# Side-chain swaps in a nanobody against a Salipiger STAS domain-containing protein

The target, a STAS domain-containing protein from Salipiger: MTDVHFHALEPARNRNGEDALVPFLLGARHLPVTISARDVGRLDSHRLQILLVAQKQWASEGIAFQLTDANDTFRAGLERLGLAPDHFDKDPLQ

The starting nanobody, numbered sequentially along its chain: QVQLQESGGGLVQAGGSLRLSCAASGSLSSDVFVGWYRQAPGKQREFVAISLAELTTYAGSVKGRFTISRDNAKNTVYLQMNSLEPEDTAVYYCNVSTERDSYWGQGTQVTVSA

A model of the two together, with the target as the first chain:
């Protein structure tokens, strides 16, 4: 098992507004996580804010928070929401 | 299952303050996301504030004026709103997101008059 705490972001939140990202992050609290943005088709504000506050929380605890495989749609979503397109390219701990 | 009830909305003049409350029917642990969103007439619901444990993020338009907090002993999430502007007029919704599900309140109306 190469990425015990790994989650691939779904293309979008489902039509109920449900999102597997939250159960993953809460189940992996206090553990290093890797999140792939390879499949993102639409980055809504809620998922972005979850990622941002989680990144801050993991960093405050000294635990690795990595986002990988950011696609062009994900980066454009960051820019639309006021962030640099490379905001997640570096773990704040590294 | 968690049920959320917002209160504390109302009419206030620009420059004024309001404190919104969101009472949860079940226990709130430190390991849940809590947040506030708002929706003005004819617009999409937009992010206001979110918190996990001790960390928060805010929408740029409210940063420095609004503060999210919670009192887990009272199972309540708060939004302190200072220096209110007419553009803050909206229905404000509380959100709690857990490992099991995401829960939303029914909303409380905030109206800021010039």
């Amino acid at each position: 098992m190469t990425d015990v705490h790994f989650h691939a972001l779904e293309p979008a939140r489902n039509r109920n507004g449900e999102d597997a990202l939250v159960p993953f992050l809460l189940g992996a609290r206090h553990l290093p996580v890797t999140i792939s943005a390879r499949d993102v088709g639409r980055l809504d504000s809620h998922r972005l804010q979850i990622l941002l506050v989680a990144q801050k929380q993991w960093a405050s605890e000294g635990i690795a928070f990595q986002l990988t495989d950011a696609n062009d749609t994900f980066r454009a979503g960051l820019e639309r929401l006021g962030l640099a397109p490379d905001h997640f390219d570096k773990d704040p701990l590294q | 299952q968690v049920q959320l009830q917002e209160s504390g909305g109302g009419l206030v003049q620009a420059g004024g303050s309001l404190r919104l409350s969101c009472a949860a029917s079940g226990s709130l642990s430190s390991d849940v996301f809590v947040g506030w969103y708002r929706q003005a007439p004819g617009k999409q619901r937009e992010f206001v504030a979110i918190s996990l444990a001790e960390l928060t993020t805010y929408a740029g338009s409210v940063k420095g004026r609004f503060t999210i907090s919670r009192d887990n002993a009272k199972n309540t999430v708060y939004l302190q709103m200072n220096s209110l502007e007419p553009e803050d007029t909206a229905v404000y919704y509380c959100n709690v997101s857990t490992e099991r599900d995401s829960y939303w309140g029914q909303g409380t109306q905030v109206t800021v008059s010039a």

All structures and binding changes were computed from modelled interfaces, not measured.

## Round 1: Trp33 and Phe52

Tryptophan in place of the binder's Phe33 (CDR1), with phenylalanine in place of Leu52 (CDR2), was expected to lower affinity sharply. The original residues had covered the target's Val22, Leu26, Ile50, Val53 and Gln57. The variant could not be placed reliably, perhaps because larger rings crowded this mostly hydrophobic patch, and the starting design remained the reference.

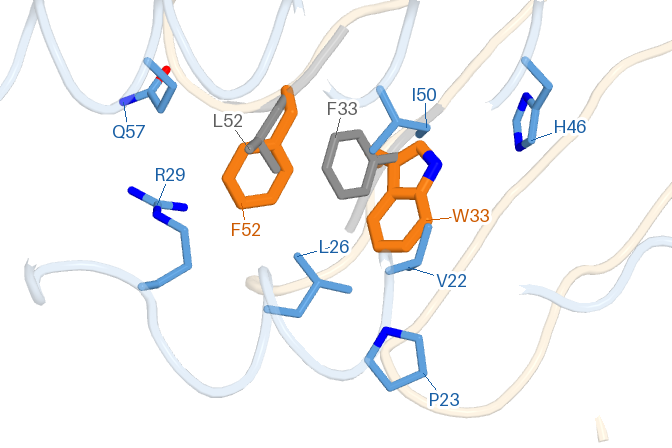
Trp33 and Phe52, laid onto the earlier pose, near target Val22, Leu26, Ile50 and Gln57, with old side chains gray, new ones orange and target residues blue. Only one of the repeated predictions is pictured each time, with dashes for its possible hydrogen bonds; the text goes by what most predictions agree on, which may be fewer bonds.

## Round 2: Ala32 and Arg99

Alanine in place of Val32 (CDR1), with arginine in place of Glu99 (CDR3), was predicted to be affinity-enhancing and became the reference. Position 32 still only grazed target Leu26. Arg99 kept glutamate's packing there but lost its hydrogen bond to the target's Gly27 backbone, while binder Thr57 loosened from target Gln49 and Leu52. These contacts did not explain the gain.

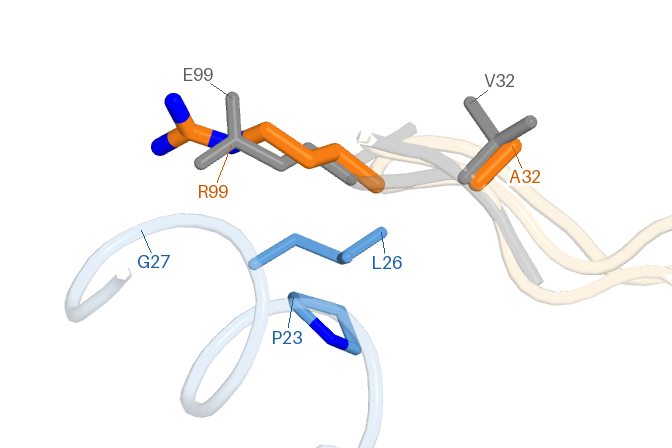
Arg99 and Ala32 with target Pro23, Leu26 and Gly27.

## Round 3: Leu33 and His97

Taken together, leucine in place of Phe33 and histidine in place of Ser97 (CDR3) appeared in the model to disfavor binding strongly. No dependable pose emerged. Both original residues had touched target Val22, and the phenylalanine now reached Leu25 too, a span that leucine might not cover.

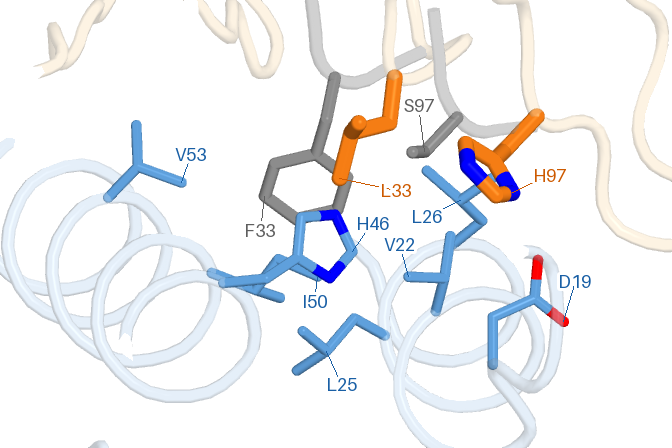
Leu33 and His97 with target Val22, Leu25, Leu26 and Ile50.

## Round 4: Trp31 and Gln99

Against the reference, tryptophan in place of Asp31 (CDR1) and glutamine in place of Arg99 kept predicted affinity near baseline and were not retained. Trp31 traded a salt bridge with target Arg29 for packing on Leu26, Arg29, Gln57 and Trp58, plus a hydrogen bond to the Leu26 backbone. Gln99 added target Pro23. Possibly offsetting this, binder Phe33 left target Leu25 and binder Ser97 left Val22.

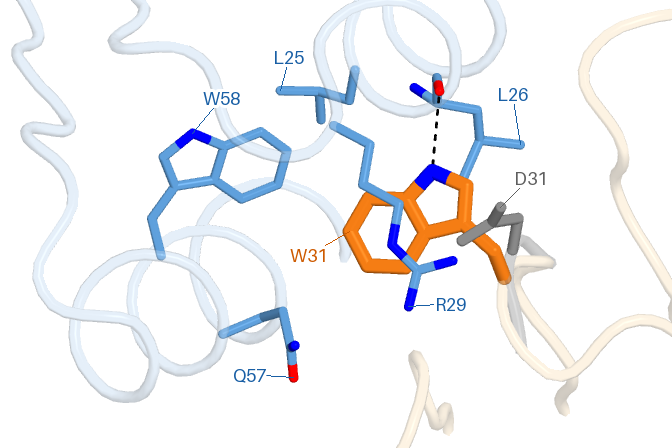
Trp31 with target Leu26, Arg29, Gln57 and Trp58.

## Round 5: Ala52 and Trp99

Alanine in place of Leu52, with tryptophan in place of Arg99, was expected to lower affinity greatly. The pose became uncertain. Alanine may have been too short to reach target Val53 and Gln57, or tryptophan too bulky beside Leu26.

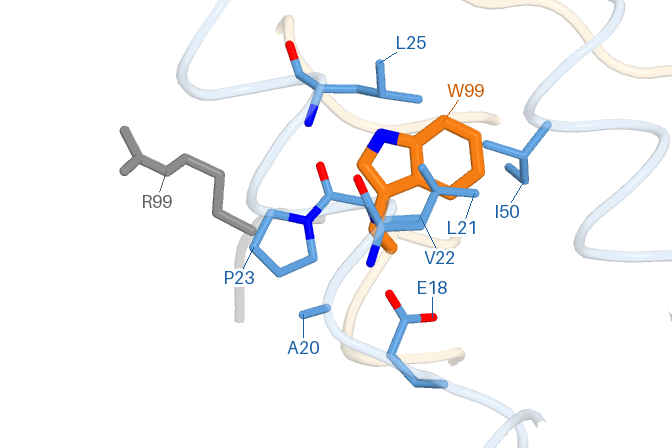
Trp99, laid onto the earlier pose, near target Val22, Pro23 and Leu25.

## Round 6: Val57 and Gly101

Valine in place of Thr57 (CDR2), with glycine in place of Asp101 (CDR3), was computed to be affinity-enhancing, and both were carried forward. Where threonine had only brushed the target, valine packed on its Leu52 and Val53, plausibly because a methyl suited them better than a hydroxyl. Asp101 had no persistent contact, but glycine removed a negative charge near target Glu18. Either swap could have contributed.

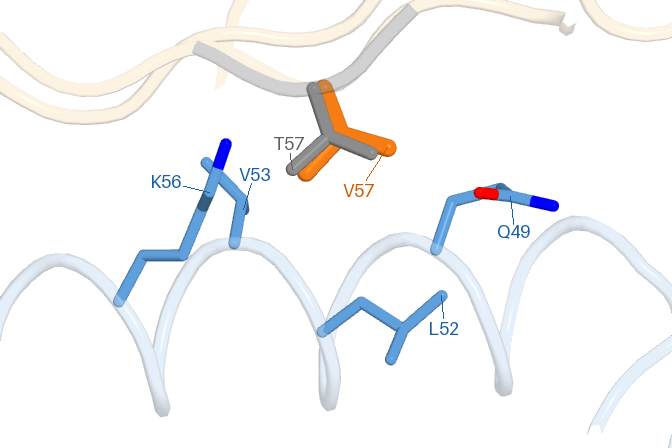
Val57 with target Gln49, Leu52, Val53 and Lys56.

## Round 7: Lys97 and Ile98

As a pair, lysine in place of Ser97 and isoleucine in place of Thr98 (CDR3) appeared binding-neutral in the model, leaving the reference unchanged. Lys97 reached target Ile50 as well as Val22, while position 98 stayed peripheral. The binder's Ala53 gained target Gln57, but its framework Tyr37 switched from target His46 to Gln49, and its Arg99 lost a hydrogen bond to the target's Leu26 backbone.

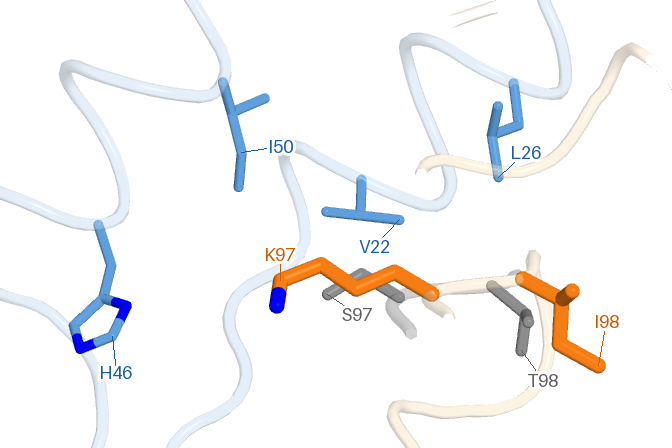
Lys97 and Ile98 with target Val22, Leu26, His46 and Ile50.

## Round 8: Leu33, Leu57 and Leu99

Relative to the reference, leucine in place of each of Phe33, Val57 and Arg99 lowered predicted affinity steeply. Leu33 held only target Ile50, giving up Val22, Leu25, Leu26 and Val53. Leu57 added target Lys56, Leu99 lost arginine's hydrogen bond, and binder Leu55 left target Ser60. The uncovered hydrophobic patch was the likeliest cause.

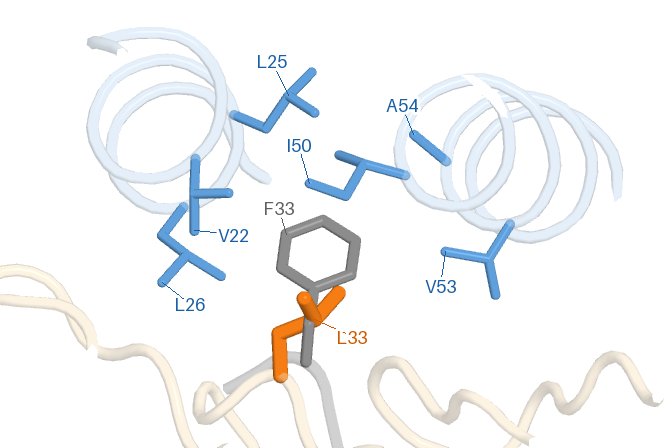
Leu33 with target Val22, Leu25, Leu26, Ile50 and Val53.

## Round 9: Leu50 and Pro52

Leucine in place of the binder's Ile50 (CDR2), with proline in place of Leu52, was expected to reduce affinity severely. The original pair had lain along the target helix bearing Gln49, Val53 and Gln57. No trustworthy pose was found, possibly because proline distorted the loop.

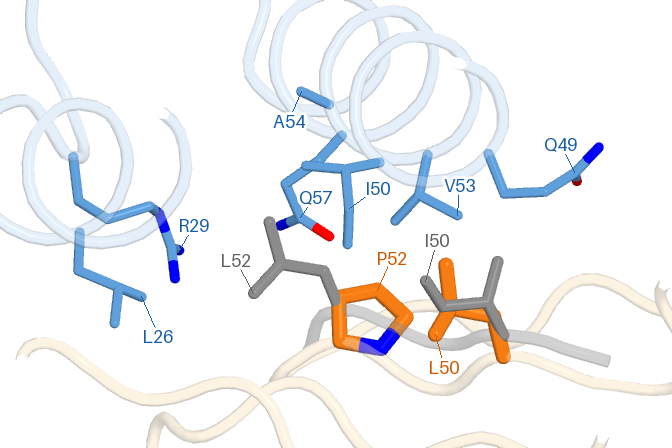
Leu50 and Pro52 with target Gln49, Ile50, Val53 and Gln57.

## Round 10: Val33, Phe56 and Leu97

Valine in place of Phe33, phenylalanine in place of Thr56 (CDR2) and leucine in place of Ser97 were together predicted to be strongly affinity-reducing. The variant had no reliable placement. Thr56 had bonded to target Lys56 through backbone and Ser97 had touched only Val22, so shrinking the broad ring at 33 seemed the most costly swap.

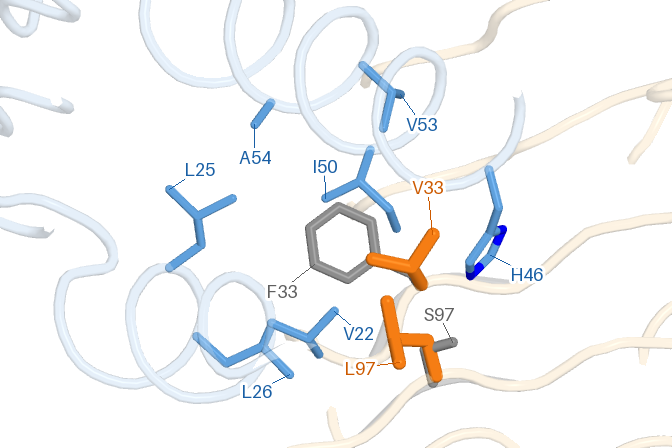
Val33 and Leu97, laid onto the earlier pose, near target Val22, Leu26, His46 and Ile50.

## Round 11: Leu33 and Met56

In combination, leucine in place of Phe33 and methionine in place of Thr56 appeared to disfavor modelled binding heavily. Met56 preserved the backbone hydrogen bond to target Lys56, whereas Leu33 retained only Val22. As in round 8, leucine covered just one corner of the ring's footprint.

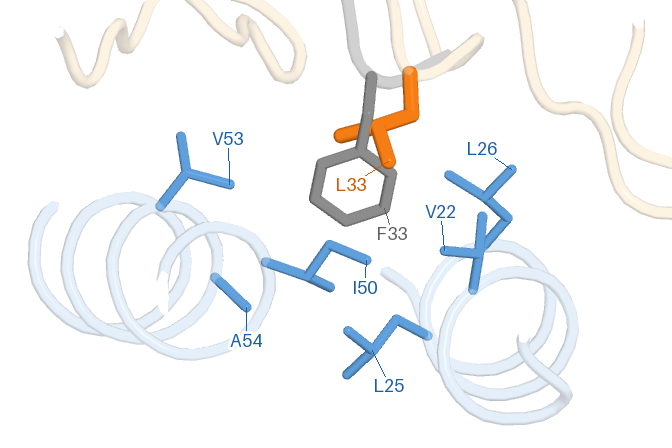
Leu33 with target Val22, Leu25, Leu26, Ile50 and Val53.

## Round 12: Glu31 and Ile52

Compared with the reference, glutamate in place of Asp31 and isoleucine in place of Leu52 lowered computed affinity greatly. Glu31 lost the salt bridge to target Arg29 and merely skimmed Leu26. Ile52 still met target Val53 and Gln57, although its branching near the backbone may have altered the fit.

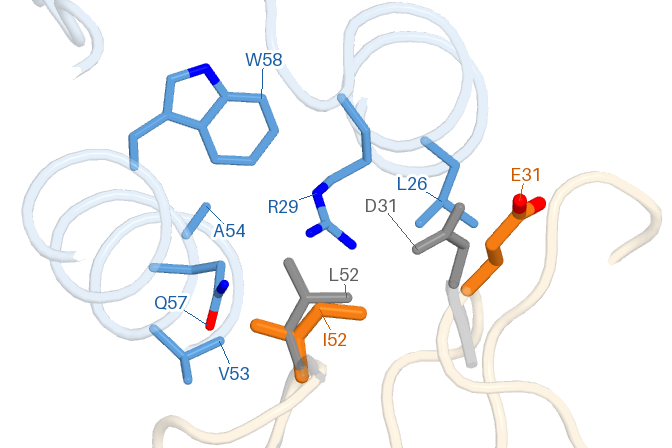
Ile52 and Glu31 with target Leu26, Arg29, Val53 and Gln57.

## Round 13: Trp52 and Asp95

Tryptophan in place of Leu52, with aspartate in place of Asn95 (CDR3), was expected to lower affinity markedly. No credible pose resulted. Asn95 had hardly reached target His46, so crowding by tryptophan at Val53 and Gln57 was plausible, though the new charge could also have mattered.

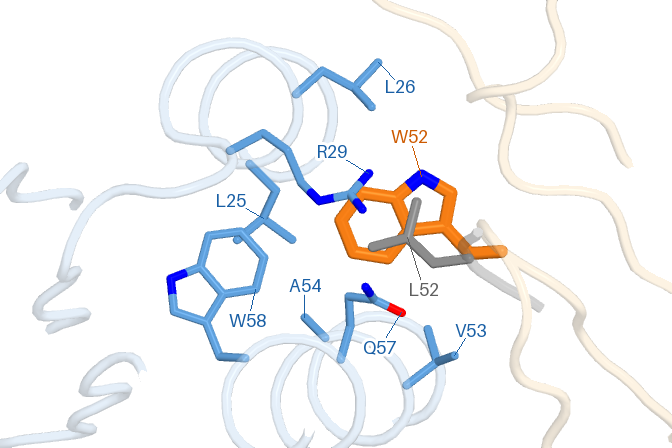
Trp52 with target Leu26, Val53, Gln57 and Trp58.

## Round 14: Glu31 and Phe55

Glutamate in place of Asp31, with phenylalanine in place of Leu55 (CDR2), was predicted to be affinity-reducing. This time Glu31 kept the salt bridge to target Arg29. Phe55 met the same target Lys56, Gln57 and Ser60 as leucine, but binder Thr56 lost its backbone hydrogen bond to Lys56, suggesting that the ring displaced the loop.

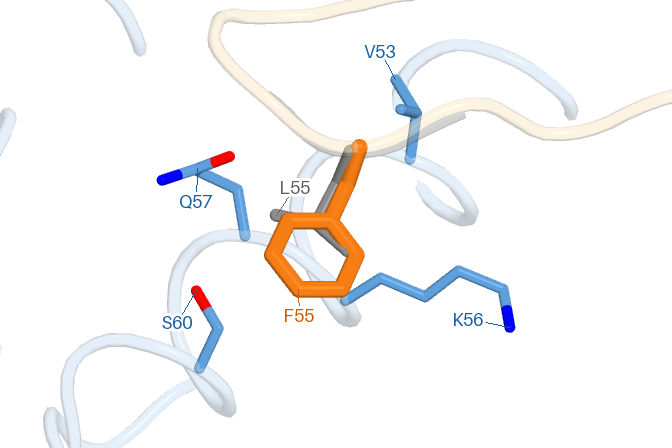
Phe55 with target Lys56, Gln57 and Ser60.

## Round 15: Asp54 and Ser98

Taken together, aspartate in place of Glu54 (CDR2) and serine in place of Thr98 appeared binding-neutral in the prediction and were set aside. Position 54 went from a glancing contact to a backbone hydrogen bond with target Gln57, without evident benefit. Ser98, like threonine, stayed at the fringe of target Val22 and Leu26.

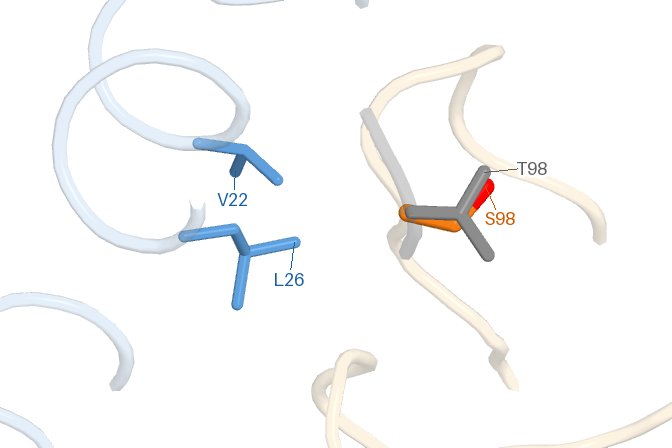
Ser98 with target Val22 and Leu26.

## Round 16: Leu50 and Tyr97

With the reference as baseline, leucine in place of Ile50 and tyrosine in place of Ser97 lowered predicted affinity. Leu50 kept isoleucine's partners, and binder Ala53 gained target Gln57. Tyr97 extended beyond target Val22 to Ile50 and His46, hydrogen-bonding to the histidine. Binder Tyr37 lost its own hold on His46, so the tyrosines may have competed.

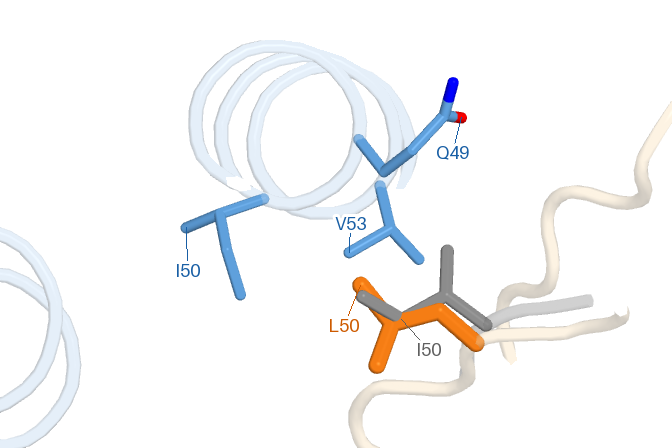
Leu50 with target Gln49, Ile50 and Val53.

## Round 17: Ser33, Phe51 and Gln52

Serine in place of Phe33, phenylalanine in place of Ser51 (CDR2) and glutamine in place of Leu52 were expected to weaken binding drastically. The pose could not be determined. Polar groups at 33 and 52 probably suited the surface around target Val53 poorly, and Ser51 had made little contact there.

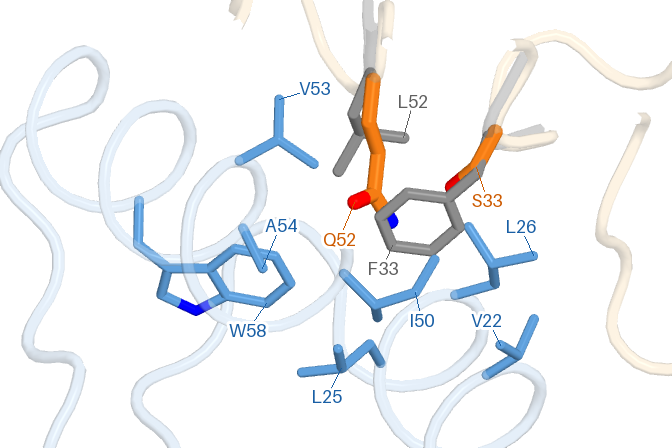
Ser33 and Gln52, laid onto the earlier pose, near target Leu26, Ile50 and Val53.

## Round 18: Tyr33 and Leu57

Tyrosine in place of Phe33, with leucine in place of Val57, was computed to be strongly affinity-reducing. No convincing pose remained. Leu57 had packed on target Leu52 and Val53 in round 8, as valine did, so suspicion fell on tyrosine's hydroxyl amid nonpolar target residues.

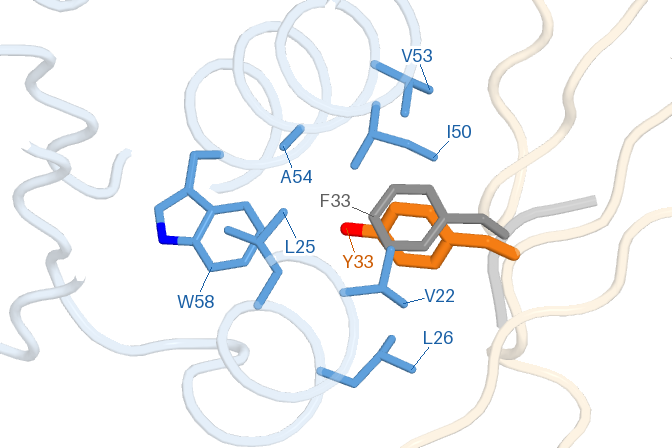
Tyr33 with target Val22, Leu25, Leu26, Ile50 and Val53.

## Round 19: Ala55, Met97 and Glu102

As a set, alanine in place of Leu55, methionine in place of Ser97 and glutamate in place of Ser102 (CDR3) appeared in the model to favor binding, and became the reference. Ala55 gave up target Ser60 but gained a backbone hydrogen bond to Gln57, which binder Ala53 now also touched. Flexible Met97 spread from target Val22 to His46 and Ile50 without dislodging binder Tyr37. Where serine had scarcely reached target His46, Glu102 hydrogen-bonded to it and formed a salt bridge with Arg13. No swap could be credited alone.

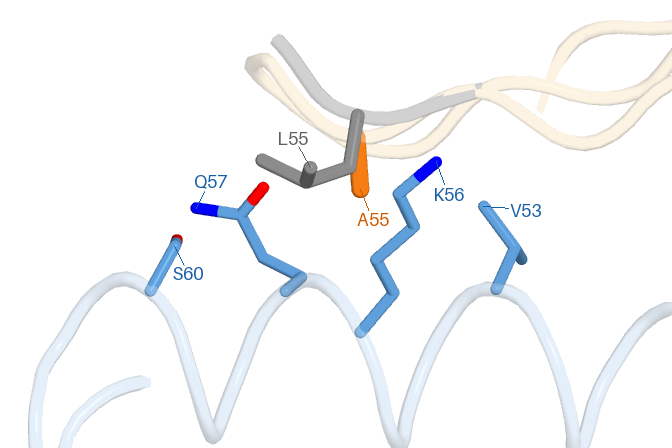
Ala55 with target Val53, Lys56, Gln57 and Ser60.

## The resulting design and the target's preferences

The best design combined the swaps of rounds 2, 6 and 19, and was predicted to bind far better than the start, with a confidently modelled interface.

Its sequence: QVQLQESGGGLVQAGGSLRLSCAASGSLSSDAFVGWYRQAPGKQREFVAISLAEATVYAGSVKGRFTISRDNAKNTVYLQMNSLEPEDTAVYYCNVMTRRGEYWGQGTQVTVSA

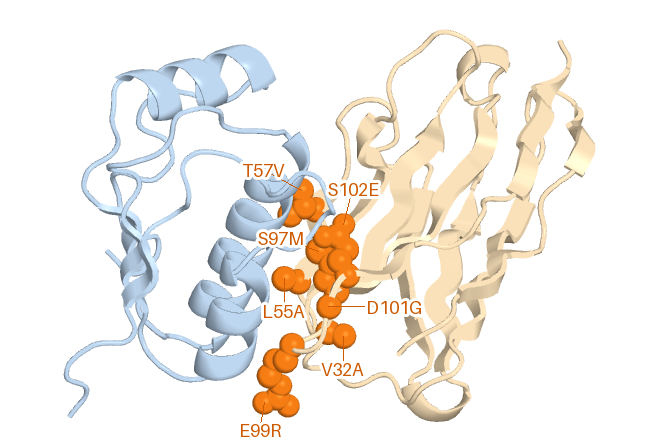
The final complex, with the target pale blue, the binder pale orange and side chains differing from the start as orange spheres.

The predictions favored a closely fitted hydrophobic core, with binder Phe33 across target Val22, Leu25, Leu26, Ile50 and Val53, and binder Leu52 on target Val53 and Gln57. Every variant altering either fared far worse, though always alongside other swaps. Binder Ile50, a small nonpolar side chain at 57 and a flexible one at 97 extended this core.

At the rim, the favored design paired binder Asp31 with target Arg29, binder Glu102 with Arg13 and His46, and framework Tyr37 and Phe47 with His46 and Gln49, respectively. Alanine at 55 accompanied backbone hydrogen bonds from CDR2 to target Lys56 and Gln57, while Arg99 rested on target Leu26. The predictions argued against resizing or adding polarity at binder positions 33 and 52 and, more tentatively, against aromatic bulk at 55 or 97 and negative charge near target Glu18.